Q: The target is UPF0235 protein DCR71_04990 from Dehalococcoidia: MPLDLQNTDESHAKIAVQITPSASKNEVIGMQNDVLRIKISAPPVKGKANKELIDYLSHLLGISKDRLDIIKGHTSKNKLISIEGLSKISVLEKILSDTTR

The starting binder is a nanobody: QVQLVESGGGLVQAGGSLRLSCAASGSISSNNIMGWYRQAPGKQRELVAAINNRGWSIYADSVKGRFTISRDNAKNTVYLQMNSLKPGDTAVYYCNLRLVLRRGSEDYWGQGTQVTVSS

A model of the two together, with the target as the first chain:
């Protein structure tokens, strides 16, 4: 079976993230119970951490930024991200590839 | 070449528990995702839970809080503890191994094990 047919169970993945801003680099440090923990190299001011988060996720997942949206938690370390056109398993797969270097 | 051997399915009353196991053998790279999918008659196959080699896990919303996925990397074995079972959990459960490759992925599937939850 083609991979795309096996991953058509959702049109958008919704992923909870917990960020740690003002880190030395961008880095995924864990995923437990569907919560993705990420260090972000930007300070938590004037939307800089949010912009860096979206830029990082775009690079990490290999998708354009307009497919990513922070739908909750704009001013919180705990955020809900909508990811157009990917399933939760596809997100896990791509994160696994990047974190194994 | 990979083989998957599933066990633990069966008939159980609503509210009961089952534990599914799936052992993978063959040439298995460390960069992989193991998981469980299910398919009820007339329905599309859906993800139940998946876990990578670092223990990072995801769940379908319908099973959160009731099912727990875990793995033993030394045995290349994935487990699904299913608690508080409901008739709606009745399905054939398939073990999946997804090898994460430089370009794409490669999926292997078990033959499936029936789980039937009676009221």
């Amino acid at each position: 079976m083609p991979l795309d047919l096996q991953n058509t169970d959702e049109s958008h993945a919704k992923i909870a993230v917990q960020i740690t801003p003002s880190a030395s680099k961008n880095e995924v440090i864990g995923m437990q119970n569907d919560v993705l923990r990420i260090k972000i190299s930007a300070p938590p001011v004037k939307g800089k951490a949010n912009k860096e988060l979206i830029d990082y996720l775009s690079h990490l997942l290999g998708i354009s930024k307009d497919r990513l949206d922070i739908i909750k938690g704009h001013t919180s370390k705990n955020k809900l991200i909508s990811i157009e056109g990917l399933s939760k398993i596809s997100v896990l797969e791509k994160i696994l590839s990047d974190t194994t270097r | 070449q990979v083989q998957l051997v599933e066990s633990g399915g069966g008939l159980v009353q609503a509210g009961g528990s089952l534990r599914l196991s799936c052992a993978a053998s063959g040439s298995i790279s460390s960069n992989n995702i193991m998981g469980w999918y299910r398919q009820a008659p007339g329905k599309q196959r859906e993800l139940v839970a998946a876990i990578n080699n670092r223990g990072w896990s995801i769940y379908a919303d319908s099973v959160k809080g009731r099912f727990t996925i875990s793995r033993d990397n030394a045995k290349n074995t994935v487990y699904l503890q299913m608690n508080s079972l409901k008739p709606g959990d009745t399905a054939v459960y398939y073990c999946n191994l997804r090898l994460v490759l430089r370009r794409g992925s490669e999926d292997y599937w078990g033959q499936g094990t029936q789980v039937t939850v009676s009221s």

Where do they meet?

A: Structures and binding changes alike are computed here, and none is confirmed by measurement. Numbering runs sequentially along each chain, following no antibody scheme. The site spans the target's helical stretch from Lys88 to Thr100, its strand from Val28 to Gln32, and nearby loops. The binder's CDR2 supplies Trp56, lying across strand and helix, and Ile58, against target Met31 and Leu92. In CDR3, Arg98 forms a salt bridge with target Glu93.

Q: What happens with tyrosine in place of Arg98, histidine in place of Val100 and leucine in place of Ser105?

A: Predicted binding is weaker. The new side chains rest against target Ile89, Ser97 and Glu93, respectively, but the salt bridge is gone. That loss may matter, though three simultaneous swaps obscure the cause.

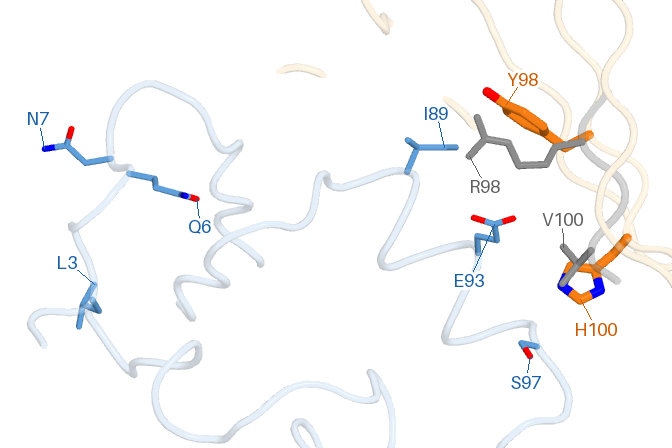
Tyr98 and His100 near target Ile89, Glu93 and Ser97, with old side chains gray, new ones orange and the target blue. Only one of the repeated predictions is pictured each time, with dashes for its possible hydrogen bonds; some don't hold up in repeat predictions, and the text doesn't count them.

Q: And lysine in place of Asn31, valine in place of Asn52 and glutamate in place of Arg98?

A: This variant ranks far worse, with no reliable placement on the target. Glutamate would face target Glu93 with a like charge, a plausible but unisolated cause.

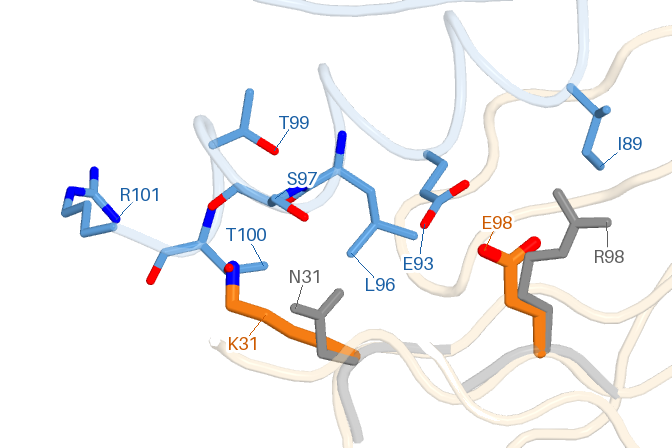
Lys31 and Glu98 overlaid on the earlier pose, near target Glu93 and Thr100.

Q: Methionine in place of Asn52?

A: The prediction is essentially unchanged, so the parent sequence stays. Methionine keeps the contact with target Leu96 and reaches Leu92, while binder Trp56 loses target Thr99. Gains and losses may cancel.

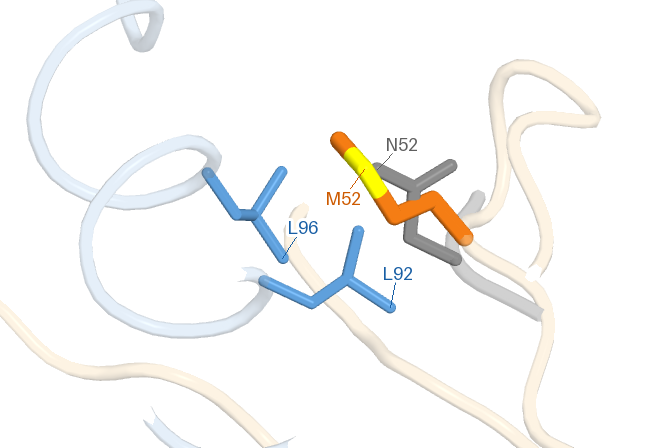
Met52 beside target Leu92 and Leu96.

Q: Aspartate in place of Arg98?

A: The predicted effect is strongly negative, and the pose becomes uncertain. This lone swap replaces the partner of target Glu93 with a short acid, suggesting that positive charge matters here.

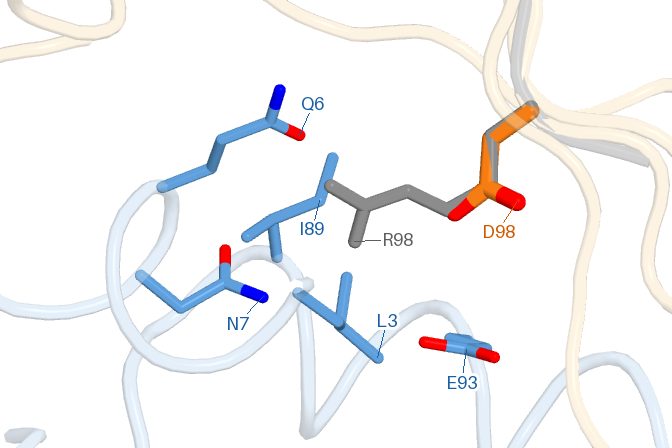
Asp98 overlaid on the earlier pose, near target Ile89 and Glu93.

Q: Leucine in place of Gly55?

A: It ranks about level and is not kept. The binder shifts, losing this position's backbone hydrogen bond to target Gln32 and the salt bridge from its Asp61 to target Lys88. The contacts don't explain why that costs so little.

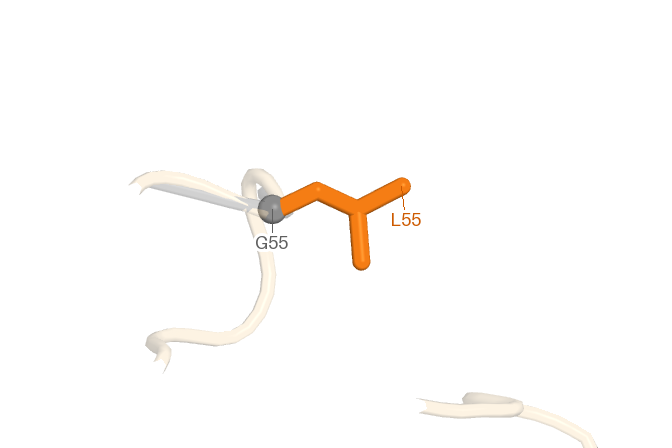
Leu55, with the old binder overlaid on the new pose and no target residue nearby.

Q: Tyrosine in place of Ile58?

A: The variant is a poorer predicted binder, without a dependable pose. Isoleucine sits against target Met31 and Leu92, where an aromatic ring may be too bulky.

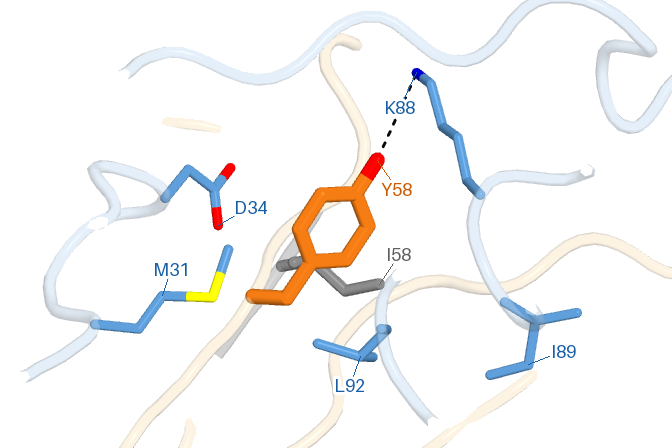
Tyr58 near target Met31, Lys88 and Leu92.

Q: Serine in place of Asp107?

A: Predicted binding hardly moves, and the parent sequence stands. Neither side chain makes lasting contact with the target.

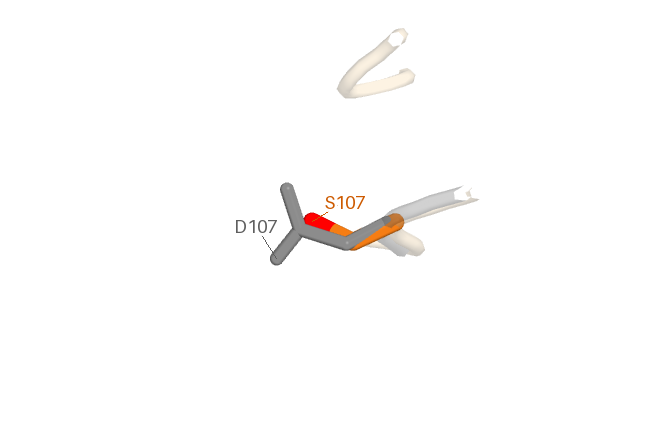
Ser107, with the old binder overlaid on the new pose and no target residue nearby.

Q: Lysine in place of Ile58?

A: It comes out far behind in the prediction, with no trustworthy pose. A charge probably suits the greasy target Met31 and Leu92 badly, especially with target Lys88 nearby.

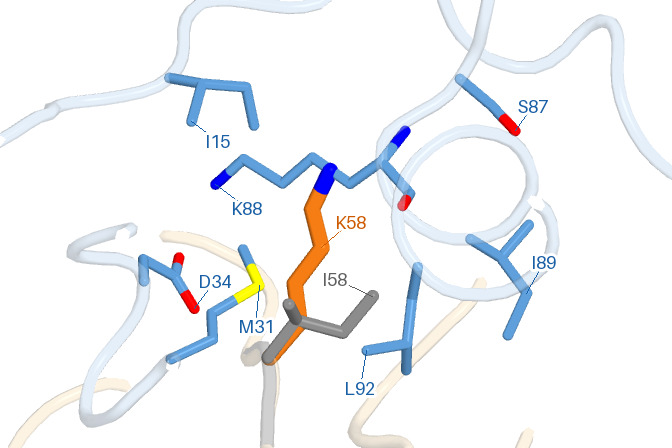
Lys58 overlaid on the earlier pose, near target Met31, Lys88 and Leu92.

Q: Serine in place of Ile33?

A: The predicted effect is neutral, so the swap is dropped. The smaller side chain loses target Leu96, while binder Leu47 meets target Glu93, perhaps compensating.

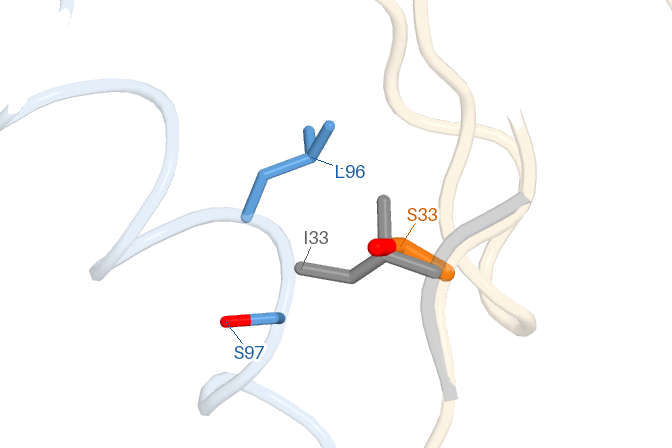
Ser33 near target Leu96 and Ser97, with the old binder overlaid on the new pose.

Q: Phenylalanine in place of Ser57?

A: It ranks about the same and is not adopted. Serine only grazes the target; the ring lies against target Gln32 and Asn33 in a shifted pose. These polar neighbors may offer it little.

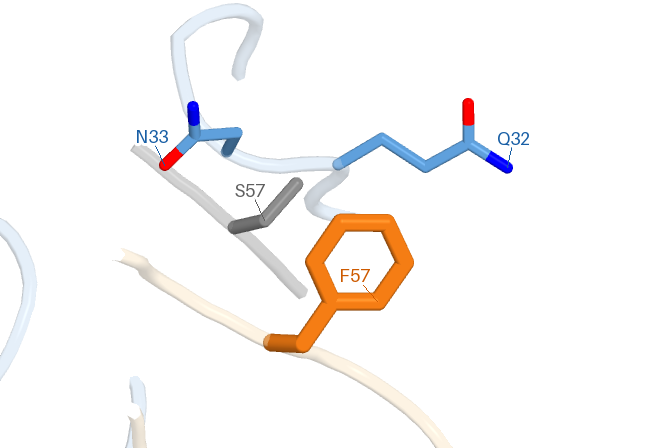
Phe57 beside target Gln32 and Asn33.

Q: What about isoleucine in place of Asn32, tyrosine in place of Asn52 and tyrosine in place of Ile58?

A: Predicted binding is much weaker, and no convincing pose emerges. Asn32 has no stable contact to lose, but the other two swaps put rings where smaller residues meet target Leu96 and Leu92. Tyr58 already does poorly alone, and the second ring may add crowding.

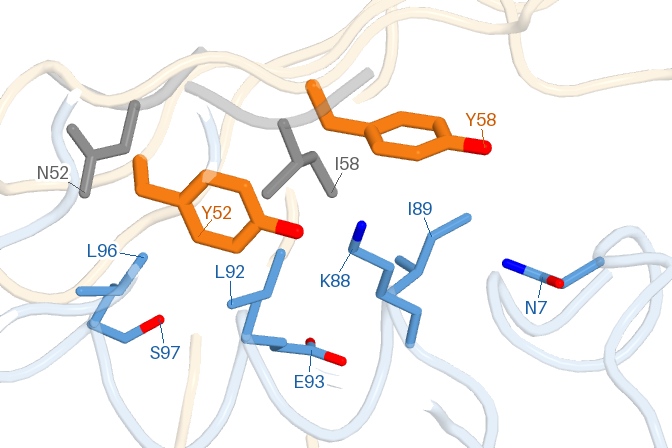
Tyr52 and Tyr58 near target Leu92 and Leu96.

Q: Glutamate in place of Ser105?

A: This comes out ahead in the prediction and becomes the parent sequence. Serine only brushes target Glu93. With the binder repositioned, glutamate hydrogen-bonds to target Ser97 and pairs with target Arg101, while binder Asn52 and Val100 reach target Thr100. These added contacts at the helix's end probably explain the gain.

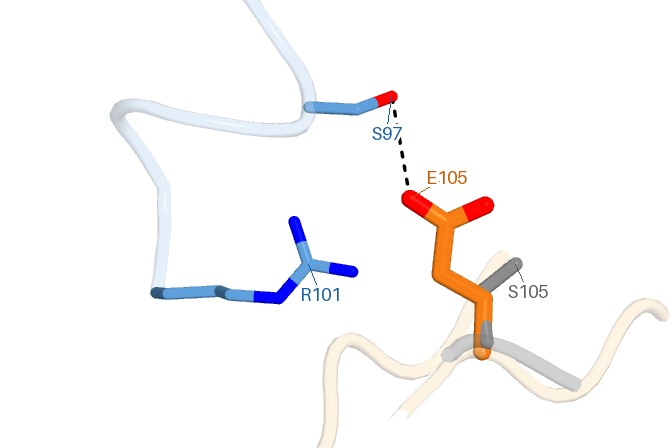
Glu105 with target Ser97 and Arg101, the old binder overlaid on the new pose.

Q: Lysine in place of Asn31, threonine in place of Asn52 and valine in place of Arg54?

A: The predicted effect is positive, and all three carry forward into the parent sequence. The pose moves again. Lys31 lies on target Leu96 and hydrogen-bonds to the backbone of target Ser97, where asparagine made only glancing contacts. Thr52 trades a hydrogen bond to target Thr100 for contact with Leu92, keeping Leu96. Position 54 remains peripheral, and binder Ile33 gains target Leu92 and Glu93. Better coverage of the helix's leucines may help, but no swap can be credited alone.

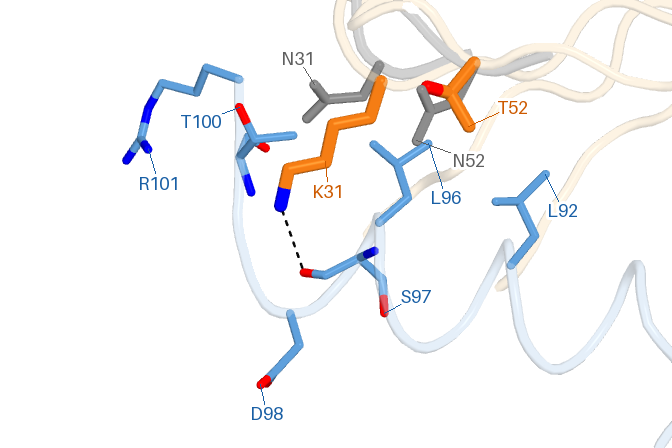
Lys31 and Thr52 near target Leu92, Leu96 and Ser97, with the old binder overlaid on the new pose.

Q: Aspartate in place of Ile58, lysine in place of Tyr59 and serine in place of Glu105?

A: The variant ranks worse. In a shifted pose, Asp58 retains target Lys88 and Ile89 but loses Met31 and Leu92. Position 59 gives up its backbone hydrogen bonds to target Asp34 and Lys88. Ser105 removes a like charge near target Glu93, so the cost more likely lies in CDR2.

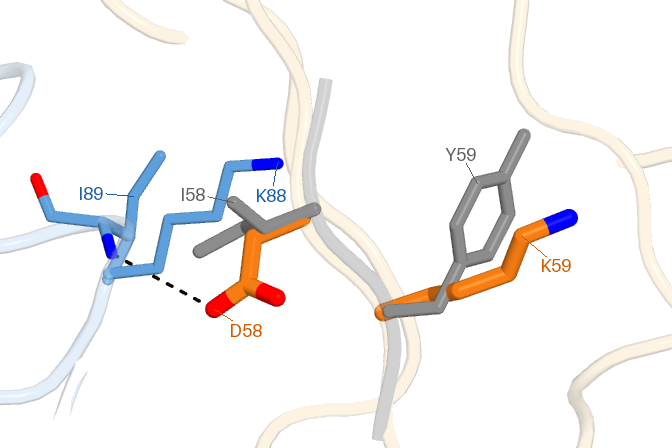
Asp58 and Lys59 with target Lys88 and Ile89, the old binder overlaid on the new pose.

Q: Threonine in place of Ile33, tyrosine in place of Ser57 and alanine in place of Tyr59?

A: This is a much poorer predicted binder. Thr33 loses target Leu92 and Leu96. The backbone hydrogen bonds from positions 57 and 59 to target Met31, Asp34 and Lys88 vanish, and Tyr57 ends up against target Arg101. CDR2 appears displaced, though the responsible swap is unclear.

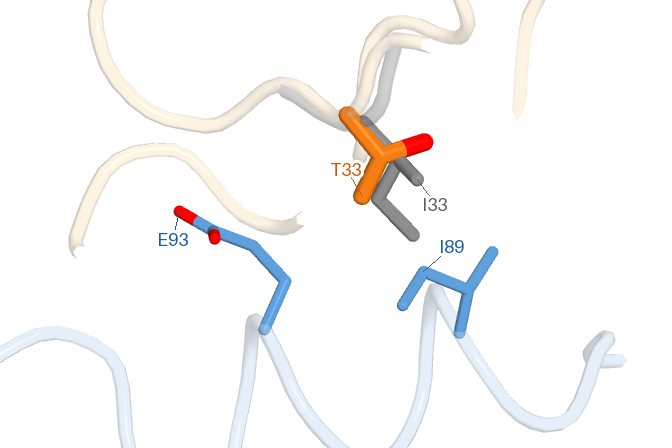
Thr33 near target Ile89 and Glu93, with the old binder overlaid on the new pose.

Q: Methionine in place of Ile58?

A: Predicted binding is far weaker. Methionine still touches target Met31, Lys88 and Leu92 but loses Ile89, and binder Ser57 loses hydrogen bonds to target Asn33 and Asp34. Hydrophobicity alone seems insufficient; isoleucine's compact, branched shape may keep its neighbors aligned.

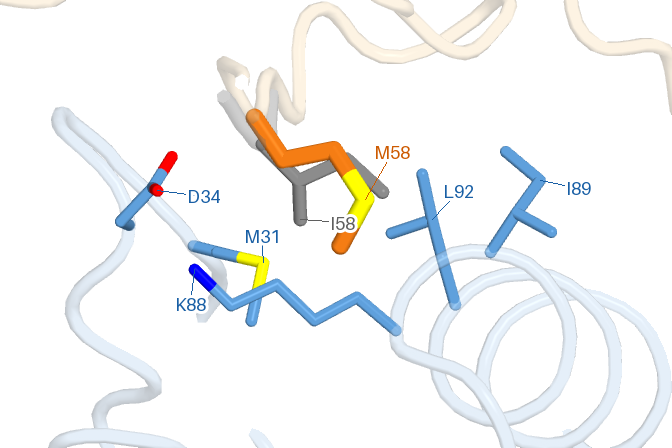
Met58 among target Met31, Lys88, Ile89 and Leu92.

Q: Serine in place of Glu105, by itself?

A: It ranks better and becomes the parent sequence. Since the swaps at 31, 52 and 54, the glutamate sits near target Glu93 rather than pairing with Arg101. Restoring serine replaces that likely repulsion with a hydrogen bond, so the preferred residue apparently depends on the pose.

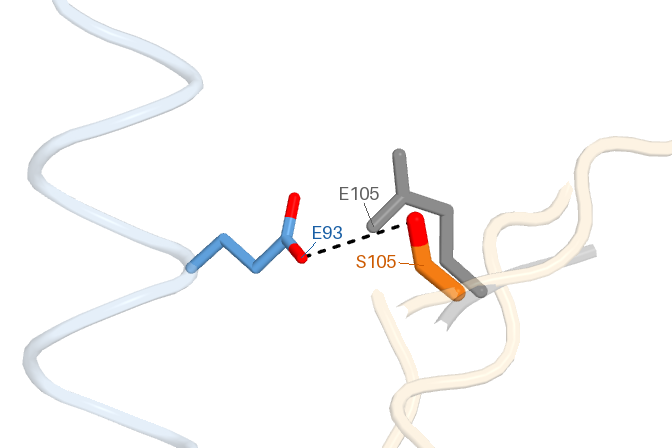
Ser105 beside target Glu93.

Q: Phenylalanine in place of Ile33?

A: It comes out behind in the prediction. The ring keeps target Leu92, Glu93 and Leu96 but loses Ile89, and may fit this helix face less closely.

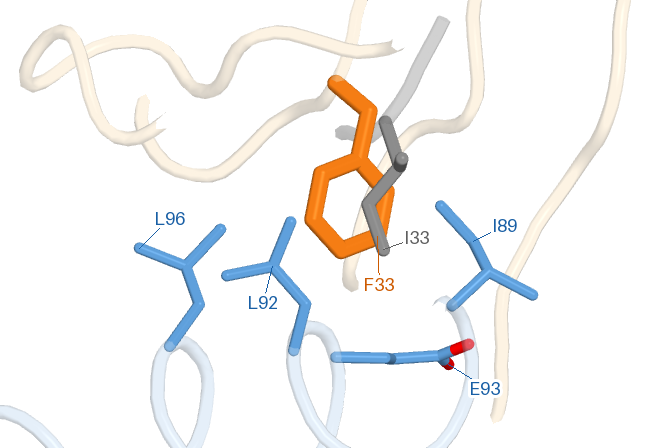
Phe33 near target Ile89, Leu92, Glu93 and Leu96.

Q: Serine in place of Tyr59?

A: Predicted binding is about the same, leaving the parent sequence unchanged. Serine loses the ring's contact with target Asn33, but keeps the backbone hydrogen bonds to target Asp34 and Lys88 and adds another to Asp34. The backbone seems to matter more than the ring.

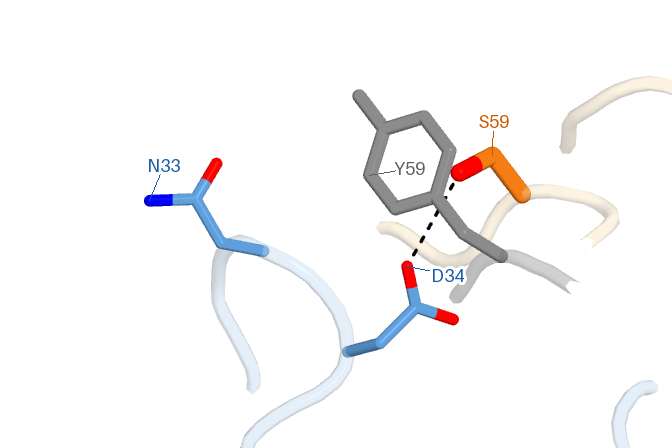
Ser59 near target Asn33 and Asp34.

Q: Which design is best overall?

A: The one with lysine in place of Asn31, threonine in place of Asn52 and valine in place of Arg54. It ranks far better than the start, with a confidently predicted interface: QVQLVESGGGLVQAGGSLRLSCAASGSISSKNIMGWYRQAPGKQRELVAAITNVGWSIYADSVKGRFTISRDNAKNTVYLQMNSLKPGDTAVYYCNLRLVLRRGSEDYWGQGTQVTVSS

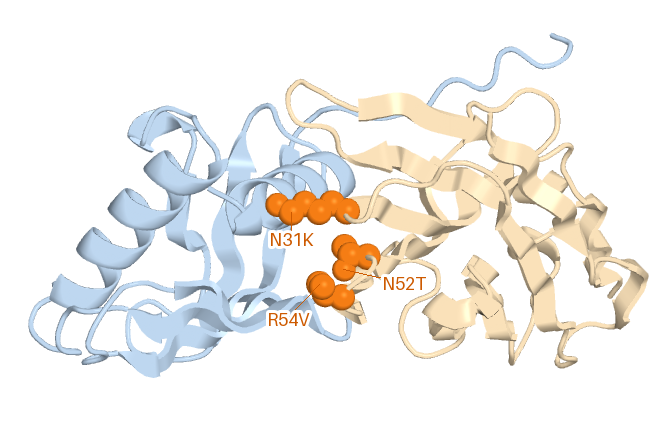
The final complex, target pale blue and binder pale orange, with side chains that differ from the start as orange spheres.

Q: What does this target want from a binder?

A: The predictions favor close-fitting cover for target Met31, Ile89, Leu92 and Leu96, supplied by the binder's Ile58 and Ile33, with Lys31 and Thr52 alongside. Trp56 spans strand and helix, though it is never varied. Positions 57 and 59 contribute backbone hydrogen bonds, and 59 tolerates serine. Target Glu93 is best met by the positive Arg98 and, in the final pose, a small polar residue at 105. The predictions disfavor acids facing Glu93, phenylalanine at 33, and replacing Ile58, even with another hydrophobic side chain.